# Tuning a minibinder against a Mucoraceae tRNA methyltransferase

An arginine projects from a helix of the RNA methyltransferase tRNA(M5U54)methyltransferase from Mucoraceae, with a phenylalanine beside it and another arginine a turn away. It offers a binder both a charged tip to pair with and a long stem to lean against. That mix of positive charge and greasy surface runs through the site studied here, where an 89-residue minibinder was mutated by a script, each mutant being built on the running best. Every structure and every verdict below came from computational prediction of the interface, with no affinity measured.

The target sequence: MTDEATTNVLVTITNPKANQILIPSQQLIFQYTVNGASSNGTSRPNPAPNYPSSLDVYFKWTQNSQNIQLKAASGLATDVVAGGSSKLYNHRWKLPNCRFFRRYMPSEWSYSLVFDPQYPDPAANNMSKPVHTPLVPLGPKQSQITIPISILFNATAMADSHHKGC

The starting binder: QRRRRQEENEEKLRQILYDYLRRQGLEDQFDFEEALEEFREILGGIDEDDEEIDEDMLDWLRLEAYLMIQRRLRERRRRGGGRRRRRRR

Co-folded model of the target and the binder:
């Protein structure tokens, strides 16, 4: 039963946590697991797991109808371990500094990290001929995973301390 | 050391804006010093900081140059478009 949950979710984001409180310039580890499928020879997934080829991460902030983002990471590994075991990945990223958050105040902007599984475009690399035809159909592509985060920033307290540039 | 840091930070902003305009073929469409001053104002005088503008900030600063220039281009189009339509008789 836990194996079914693992098969249905191929990339699991274990850090950051939803609504995690972060501060400007904080070092953050993106931690994710690429989950293996059961492969003991008697249990074949149907449909077959549709693993992404890589993972992109965006730092996104929104206010009313404005939606702005920066790429936090590109092309992160999603290789699956032979034998169907899960594999844990880490990637270090640093939040913007306090100057950024003075411009995009957390009291006015909502923040999230968007983990975006990437799938190759057959037309870009293979004309009309897939390299490997699976014996069973491929499962669905995994959708984006959006993790809301909270930024602890107090511009008034910073001004009172006379710290310029934070 | 503080004056040297501020001069280095200002030079980084100049280069970021210039590189963006050059790559887009827009360097002749804007008064560069006027655009640079707006860029500095948008960034809240970041070039006045003691702290170095490091690699982690460059993508943000490039985004800000893009946003500023795109806004200026949209405003130019609105003003130009309005003038042409008034000559119908």
């Amino acid at each position: 039963m836990t194996d079914e949950a693992t098969t249905n979710v191929l990339v699991t984001i274990t850090n950051p946590k939803a609504n995690q409180i972060l501060i400007p310039s904080q070092q953050l580890i993106f931690q994710y697991t690429v989950n293996g499928a059961s492969s003991n020879g008697t249990s074949r997934p149907n449909p077959a797991p549709n693993y992404p080829s890589s993972l992109d991460v965006y730092f996104k902030w929104t206010q009313n109808s404005q939606n702005i983002q920066l790429k936090a990471a590109s092309g992160l590994a999603t290789d699956v371990v032979a034998g169907g075991s899960s594999k844990l990945y880490n990637h270090r990223w640093k939040l913007p500094n306090c100057r950024f958050f003075r411009r995009y105040m957390p009291s006015e902007w909502s923040y999230s990290l968007v983990f975006d599984p990437q799938y190759p475009d057959p037309a870009a690399n293979n004309m009309s001929k897939p390299v490997h035809t699976p014996l069973v159909p491929l499962g669905p592509k995994q959708s984006q995973i959006t993790i809301p985060i909270s930024i602890l920033f107090n511009a008034t307290a910073m001004a009172d301390s006379h710290h310029k540039g934070c | 050391q503080r004056r040297r840091r501020q001069e280095e930070n200002e030079e980084k902003l100049r280069q970021i804006l210039y590189d963006y305009l050059r790559r887009q073929g827009l360097e002749d469409q804007f008064d560069f010093e006027e655009a640079l001053e707006e860029f500095r104002e948008i960034l809240g005088g970041i070039d006045e900081d003691d702290e170095e503008i490091d690699e982690d900030m460059l993508d943000w600063l490039r985004l800000e140059a893009y946003l500023m220039i795109q806004r200026r281009l949209r405003e130019r189009r609105r003003r130009g478009g309005g003038r042409r339509r008034r000559r119908r008789r």

That arginine was the target's R99, and its helical neighbours were F100 and R103. Nearby strands supplied W61, I68, L70, W93 and K94, while loops added P96, N97 and Y104. The binder faced this surface with its second helix, its third helix and the loop between them.

Mutant 1. The binder received two mutations, E to R at position 37 in the second helix and M to F at position 57 in the third. E37 had made no lasting contact with the target, and M57 had only grazed the target's N97. Predicted binding was much weaker, and the starting design remained the running best. R37 stayed out of the interface, while F57 rested against N97. These contacts did not explain the loss, and neither mutation could be blamed alone.

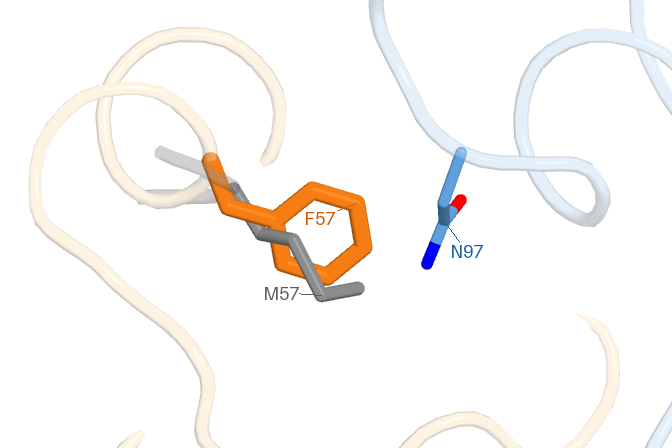
M to F at binder position 57 beside target N97, with the old side chain in gray, the new one in orange and the target residue in blue. Throughout, dashed lines are the polar contacts of just the one model drawn; some don't hold up in repeat predictions, and the text doesn't count them.

Mutant 2. The mutation was W to V at position 60, in the third helix, where the tryptophan had lain against the target's R99 and F100. By the model, this mutant was far less likely to bind, and it was dropped. It could not be placed on the target with confidence. A tryptophan ring offers a broad face to arginine and aromatic side chains, and the small, branched valine probably could not cover the same surface.

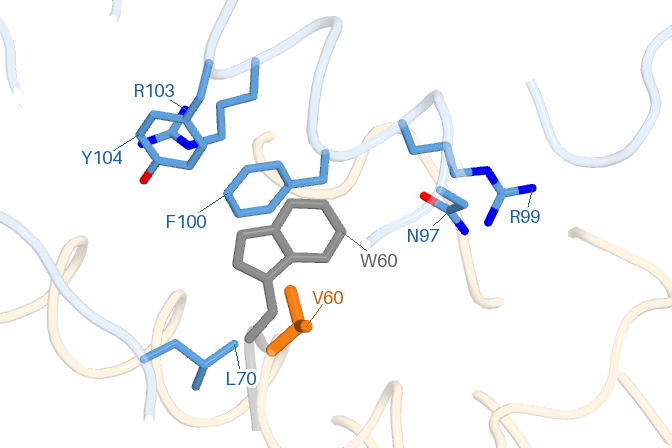
W to V at binder position 60, with target residues including R99, F100, R103 and Y104.

Mutant 3. One turn along the helix came E to D at position 64. The glutamate had nestled against the target's R103 and Y104, forming a salt bridge with the arginine and a hydrogen bond with the tyrosine. Predicted affinity decreased sharply, so E64 stayed. No reliable pose emerged. Aspartate keeps the negative charge but is one carbon shorter, which suggested that the acid also needed enough reach to meet its partners.

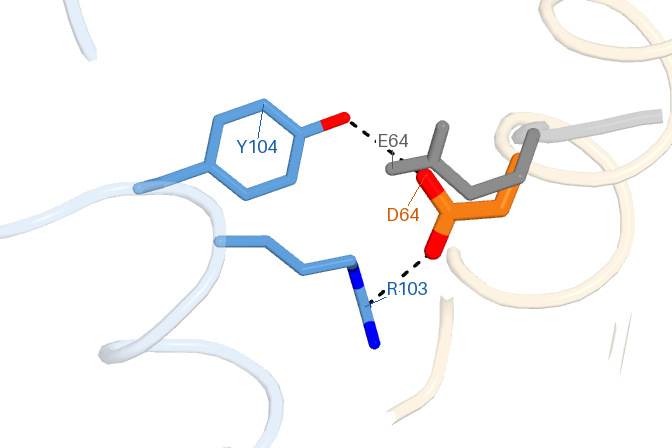
E to D at binder position 64, next to target R103 and Y104.

Mutant 4. The same glutamate was changed again, E to W at position 64, putting a large aromatic ring where the acid had paired with the target's R103 and Y104. The mutation was predicted to impair binding severely and was not kept. The binder's placement became uncertain. Although tryptophan can stack on arginine, it cannot form a salt bridge, and its bulk may have been hard to fit here.

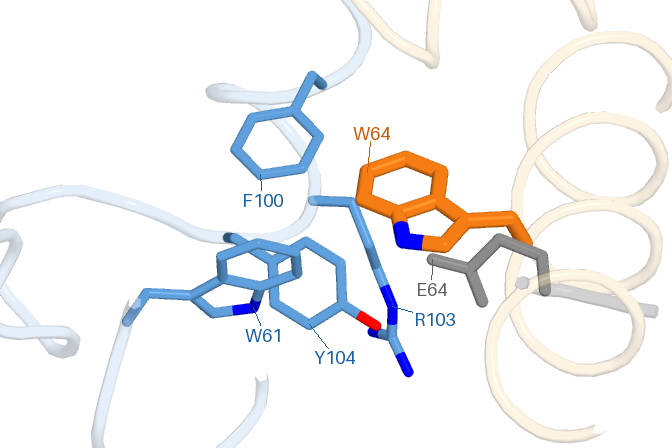
E to W at binder position 64, among target W61, F100, R103 and Y104.

Mutant 5. In the binder's connecting loop, the mutation was G to N at position 44. The glycine had used its backbone to hydrogen-bond to the target's R99. Predicted binding weakened greatly, leaving the starting design in place. The model gave no trustworthy arrangement of the complex. Glycine allows backbone shapes and close approaches that are harder for other residues, so the loop may have needed that freedom to present its backbone to R99.

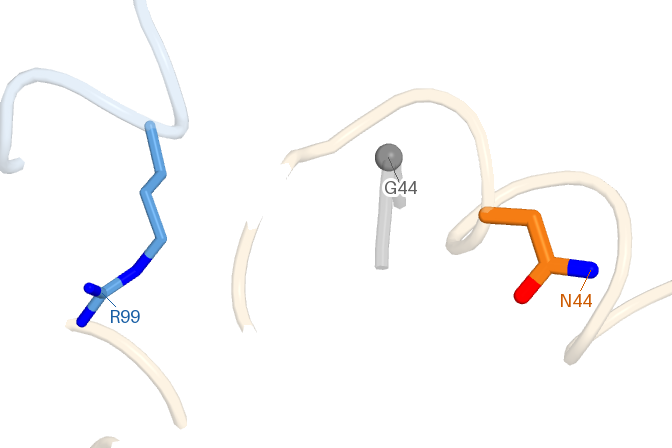
G to N at binder position 44, near target R99.

Mutant 6. Early in the third helix, D to N at position 56 replaced an aspartate that had leaned on the target's K94 and formed a salt bridge with it. Predicted affinity increased, and this mutant became the running best. N56 hydrogen-bonded to the backbone of K94, and the binder's M57 gained packing against the target's P96. An amide can donate a hydrogen bond where a charged aspartate cannot, which may have suited the backbone of this strand. The lysine also kept an acidic partner in the binder's D54.

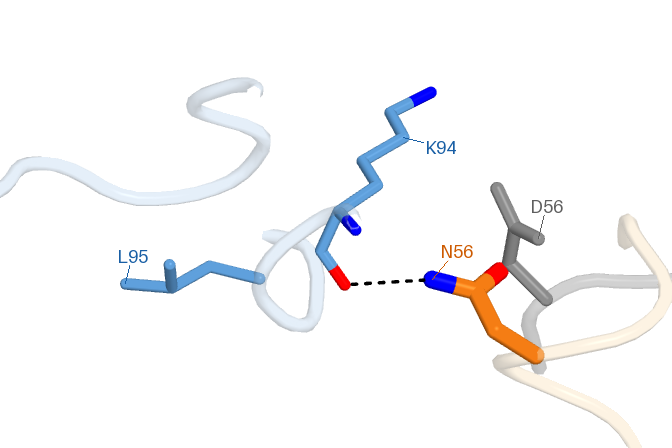
D to N at binder position 56, beside target K94 and L95.

Mutant 7. Next came N to Y at position 56, exchanging the asparagine that had bonded to the backbone of the target's K94 for an aromatic residue. The model judged this mutant much less likely to bind, and N56 was retained. The tyrosine pressed against the target's F59, L70, W93 and P96, but the backbone hydrogen bond was gone, as was the salt bridge from the binder's D54 to K94. The added packing apparently did not repay the loss of those polar links.

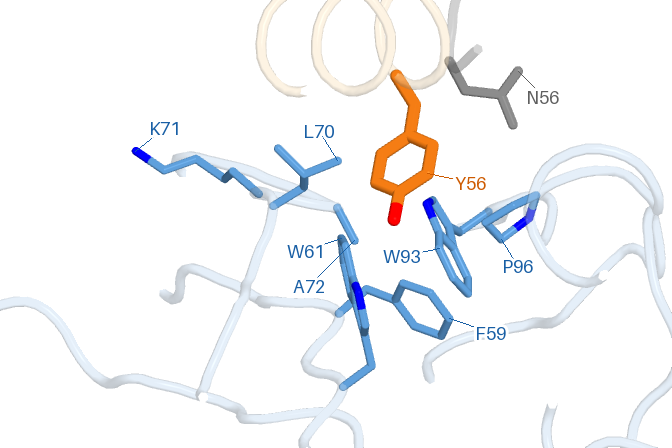
N to Y at binder position 56, with target residues including F59, L70, W93 and P96.

Mutant 8. The mutation E to F at position 64 removed the acid that had formed a salt bridge to the target's R103 and a hydrogen bond to Y104. Predicted binding was far weaker than for the running best, which stood. There was no dependable pose to inspect. Phenylalanine can make neither polar interaction, and the result fitted the idea that this position needed an acid of glutamate's length.

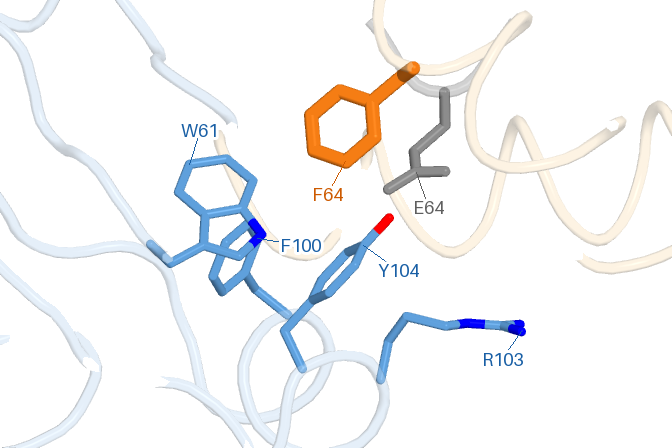
E to F at binder position 64, among target W61, F100, R103 and Y104.

Mutant 9. This mutant combined I to L at position 42 with L to R at position 63. From the second helix, I42 had rested on the target's R103, while L63 in the third had sat against the target's W61 and L70. The pair was predicted to impair binding heavily, and both were discarded. L42 only brushed R103, R63 kept L70 but lost W61, and the binder's D54 lost its salt bridge to K94. Putting a positive charge on a hydrophobic patch was a plausible cause, though the looser fit at position 42 could also have contributed.

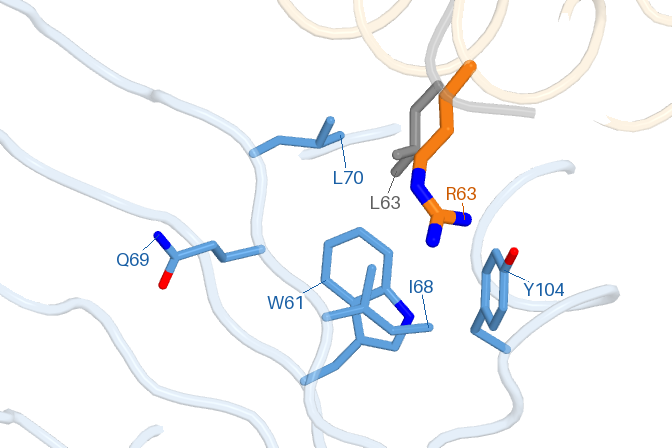
L to R at binder position 63, with target W61, I68, Q69, L70 and Y104.

Mutant 10. Here D to G at position 49 accompanied W to L at position 60. D49, in the connecting loop, had formed a salt bridge with the target's R99, and W60 had covered R99 and F100. A large decrease in predicted affinity followed, so neither was carried forward. The model could not settle on a bound position. Both mutations removed partners of R99, and their effects could not be separated, although the earlier valine mutant suggested that losing the tryptophan was costly in itself.

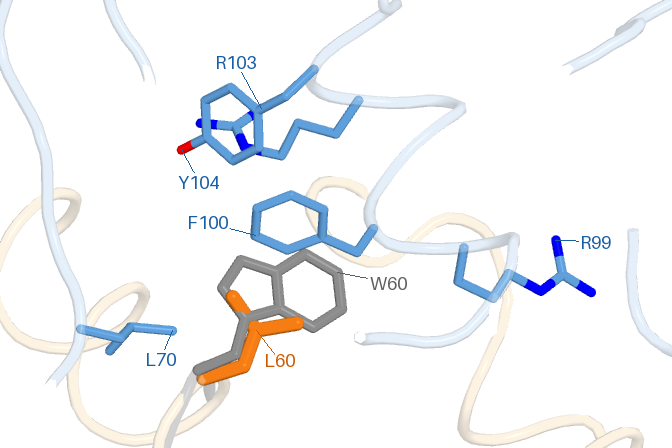
W to L at binder position 60, laid onto the earlier design's pose, with target L70, R99, F100, R103 and Y104.

Mutant 11. The mutations were I to K at position 46, in the connecting loop, and L to F at position 67, in the third helix. I46 had lain along the target's R99, while L67 had just skimmed Y104. Predicted binding was weaker, and the running best was unchanged. The binder shifted its pose, with K46 making no stable contact and F67 meeting the target's I68. The backbone hydrogen bond to R99 passed from the binder's G44 to L43, its E51 packed against and hydrogen-bonded to the target's N97, and its M57 came off P96. A lysine may have been unwelcome beside R99, but either mutation could have driven the rearrangement.

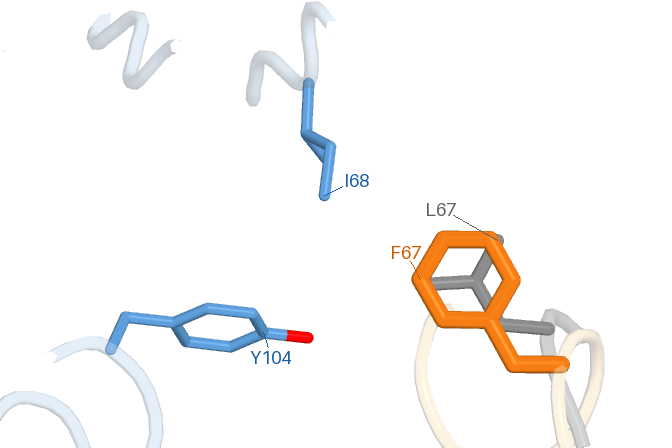
L to F at binder position 67, near target I68 and Y104.

Mutant 12. This mutant paired N to T at position 56 with R to V at position 84. N56 had hydrogen-bonded to the backbone of the target's K94, whereas R84, in the binder's tail, had no regular partner on the target. By the model, the mutant was more likely to bind, and both mutations entered the running best. T56 preserved the K94 backbone bond, added a hydrogen bond to the target's W93 and tucked against P96, while V84 remained unengaged. Threonine's compact pairing of hydroxyl and methyl groups seemed the likelier explanation, but it was never tested apart from the tail mutation.

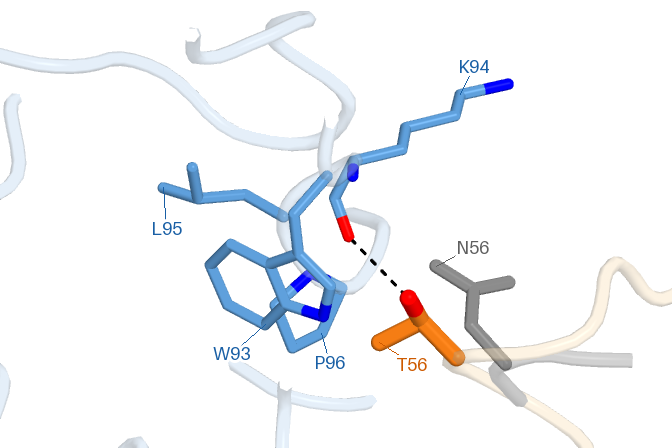
N to T at binder position 56, with target W93, K94, L95 and P96.

Mutant 13. Back in the connecting loop, E to G at position 51 removed a side chain that had lightly touched the target's N97 and C166. Predicted affinity decreased, and E51 was kept. The glycine made no persistent contact. Such faint contacts hardly accounted for the result; the loop may have become too flexible, or lost a useful negative charge near a positive site.

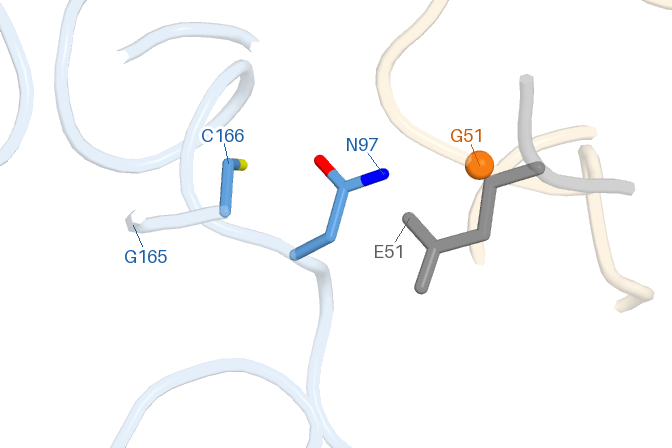
E to G at binder position 51, near target N97, G165 and C166.

Mutant 14. The third helix took both M to L at position 57 and E to W at position 64. M57 had been lying against the target's P96 and N97, and E64 still held R103 and Y104. Binding was predicted to be much weaker, and the mutant was set aside. Its position on the target was too uncertain to read. Tryptophan at position 64 had already caused a large predicted loss alone, so little could be learned about leucine at position 57.

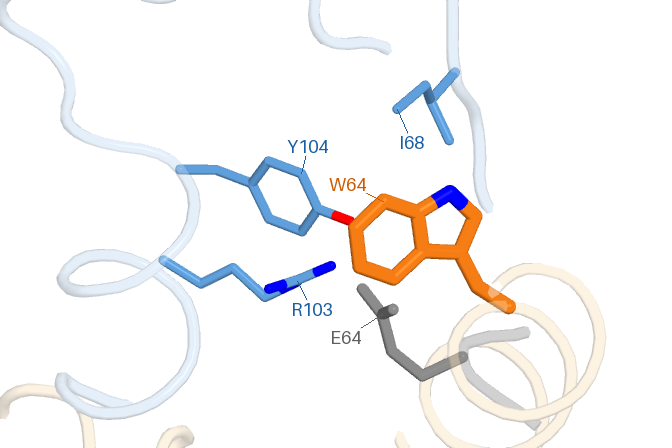
E to W at binder position 64, laid onto the earlier design's pose, with target I68, R103 and Y104.

Mutant 15. The mutation L to D at position 67 placed an acid where the leucine had made glancing contact with the target's Y104. Predicted affinity was essentially unchanged, and the running best kept its leucine. D67 found no steady partner, and the binder's E64 stopped packing against Y104 while retaining its polar bonds. Position 67 probably lay at the rim of the interface, where leucine contributed little.

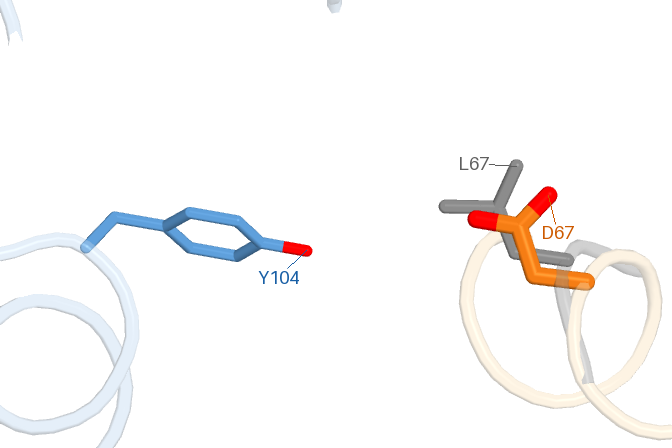
L to D at binder position 67, beside target Y104.

Mutant 16. Two alanines were introduced, G to A at position 45 and E to A at position 64. G45, in the connecting loop, had barely reached the target's R99, and E64 had been bonded to R103 and Y104. The model rated the mutant far less likely to bind, and neither mutation was adopted. No convincing complex was predicted. Losing the glutamate was the likely cause, given the other mutants at that position, though a cost from stiffening the loop could not be excluded.

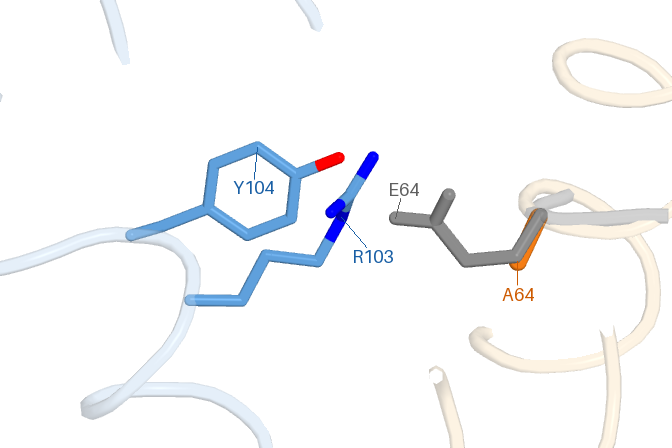
E to A at binder position 64, laid onto the earlier design's pose, with target R103 and Y104.

Mutant 17. In the third helix, D to N at position 59 neutralized an aspartate that had brushed the target's L70 and K71. Predicted binding stayed about the same, so D59 remained. The asparagine touched the same residues just as lightly, suggesting that the charge had done little despite the nearby lysine.

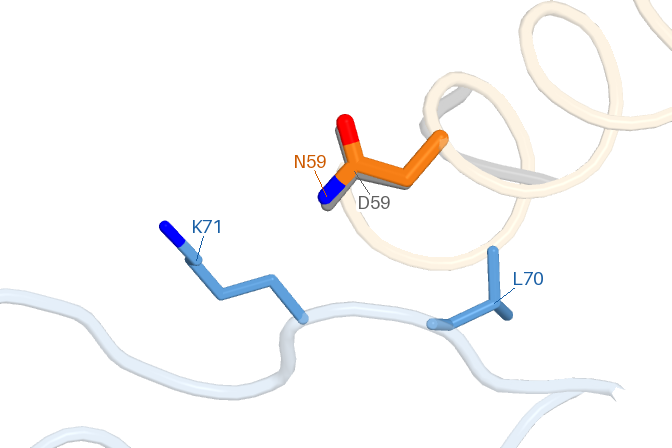
D to N at binder position 59, near target L70 and K71.

The best design overall was mutant 12, which had stronger predicted binding than the start and a confidently modelled interface. It differed from the starting binder by D to T at position 56, reached by way of asparagine, and R to V at position 84.

Its sequence: QRRRRQEENEEKLRQILYDYLRRQGLEDQFDFEEALEEFREILGGIDEDDEEIDETMLDWLRLEAYLMIQRRLRERRRRGGGRVRRRRR

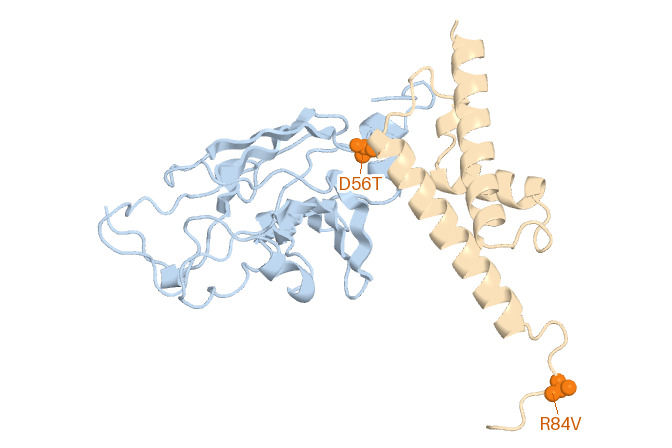
The whole final complex, with the target in pale blue, the binder in pale orange and the side chains that differ from the start, T56 and V84, as orange spheres.

Against this target, the predictions favored a broad aromatic side chain and a long acid one helical turn apart. In the final binder, W60 spread across the target's R99, F100, R103 and Y104, and E64 bonded to R103 and Y104. Around R99 they favored a flexible, acidic loop, with glycine at position 44 offering its backbone and glutamate retained at position 51. The binder's I46 and D49 also met R99, while its hydrophobic I42 covered R103, M57 covered P96 and N97, and L63 covered W61 and L70. Those five binder residues were changed only in paired mutations, so their individual importance was less certain.

Beside the target's W93 and K94, the predictions favored a small, neutral hydrogen-bonding residue at binder position 56, threonine or asparagine, with D54 supplying the salt bridge. Binder positions 59 and 67 each tolerated a change in charge. The things to avoid, by the model, were shrinking W60, replacing E64 even with aspartate, giving up G44 and putting a bulky ring at position 56. More tentatively, the predictions also disfavored positive charges facing R99 or the hydrophobic patch at W61 and L70.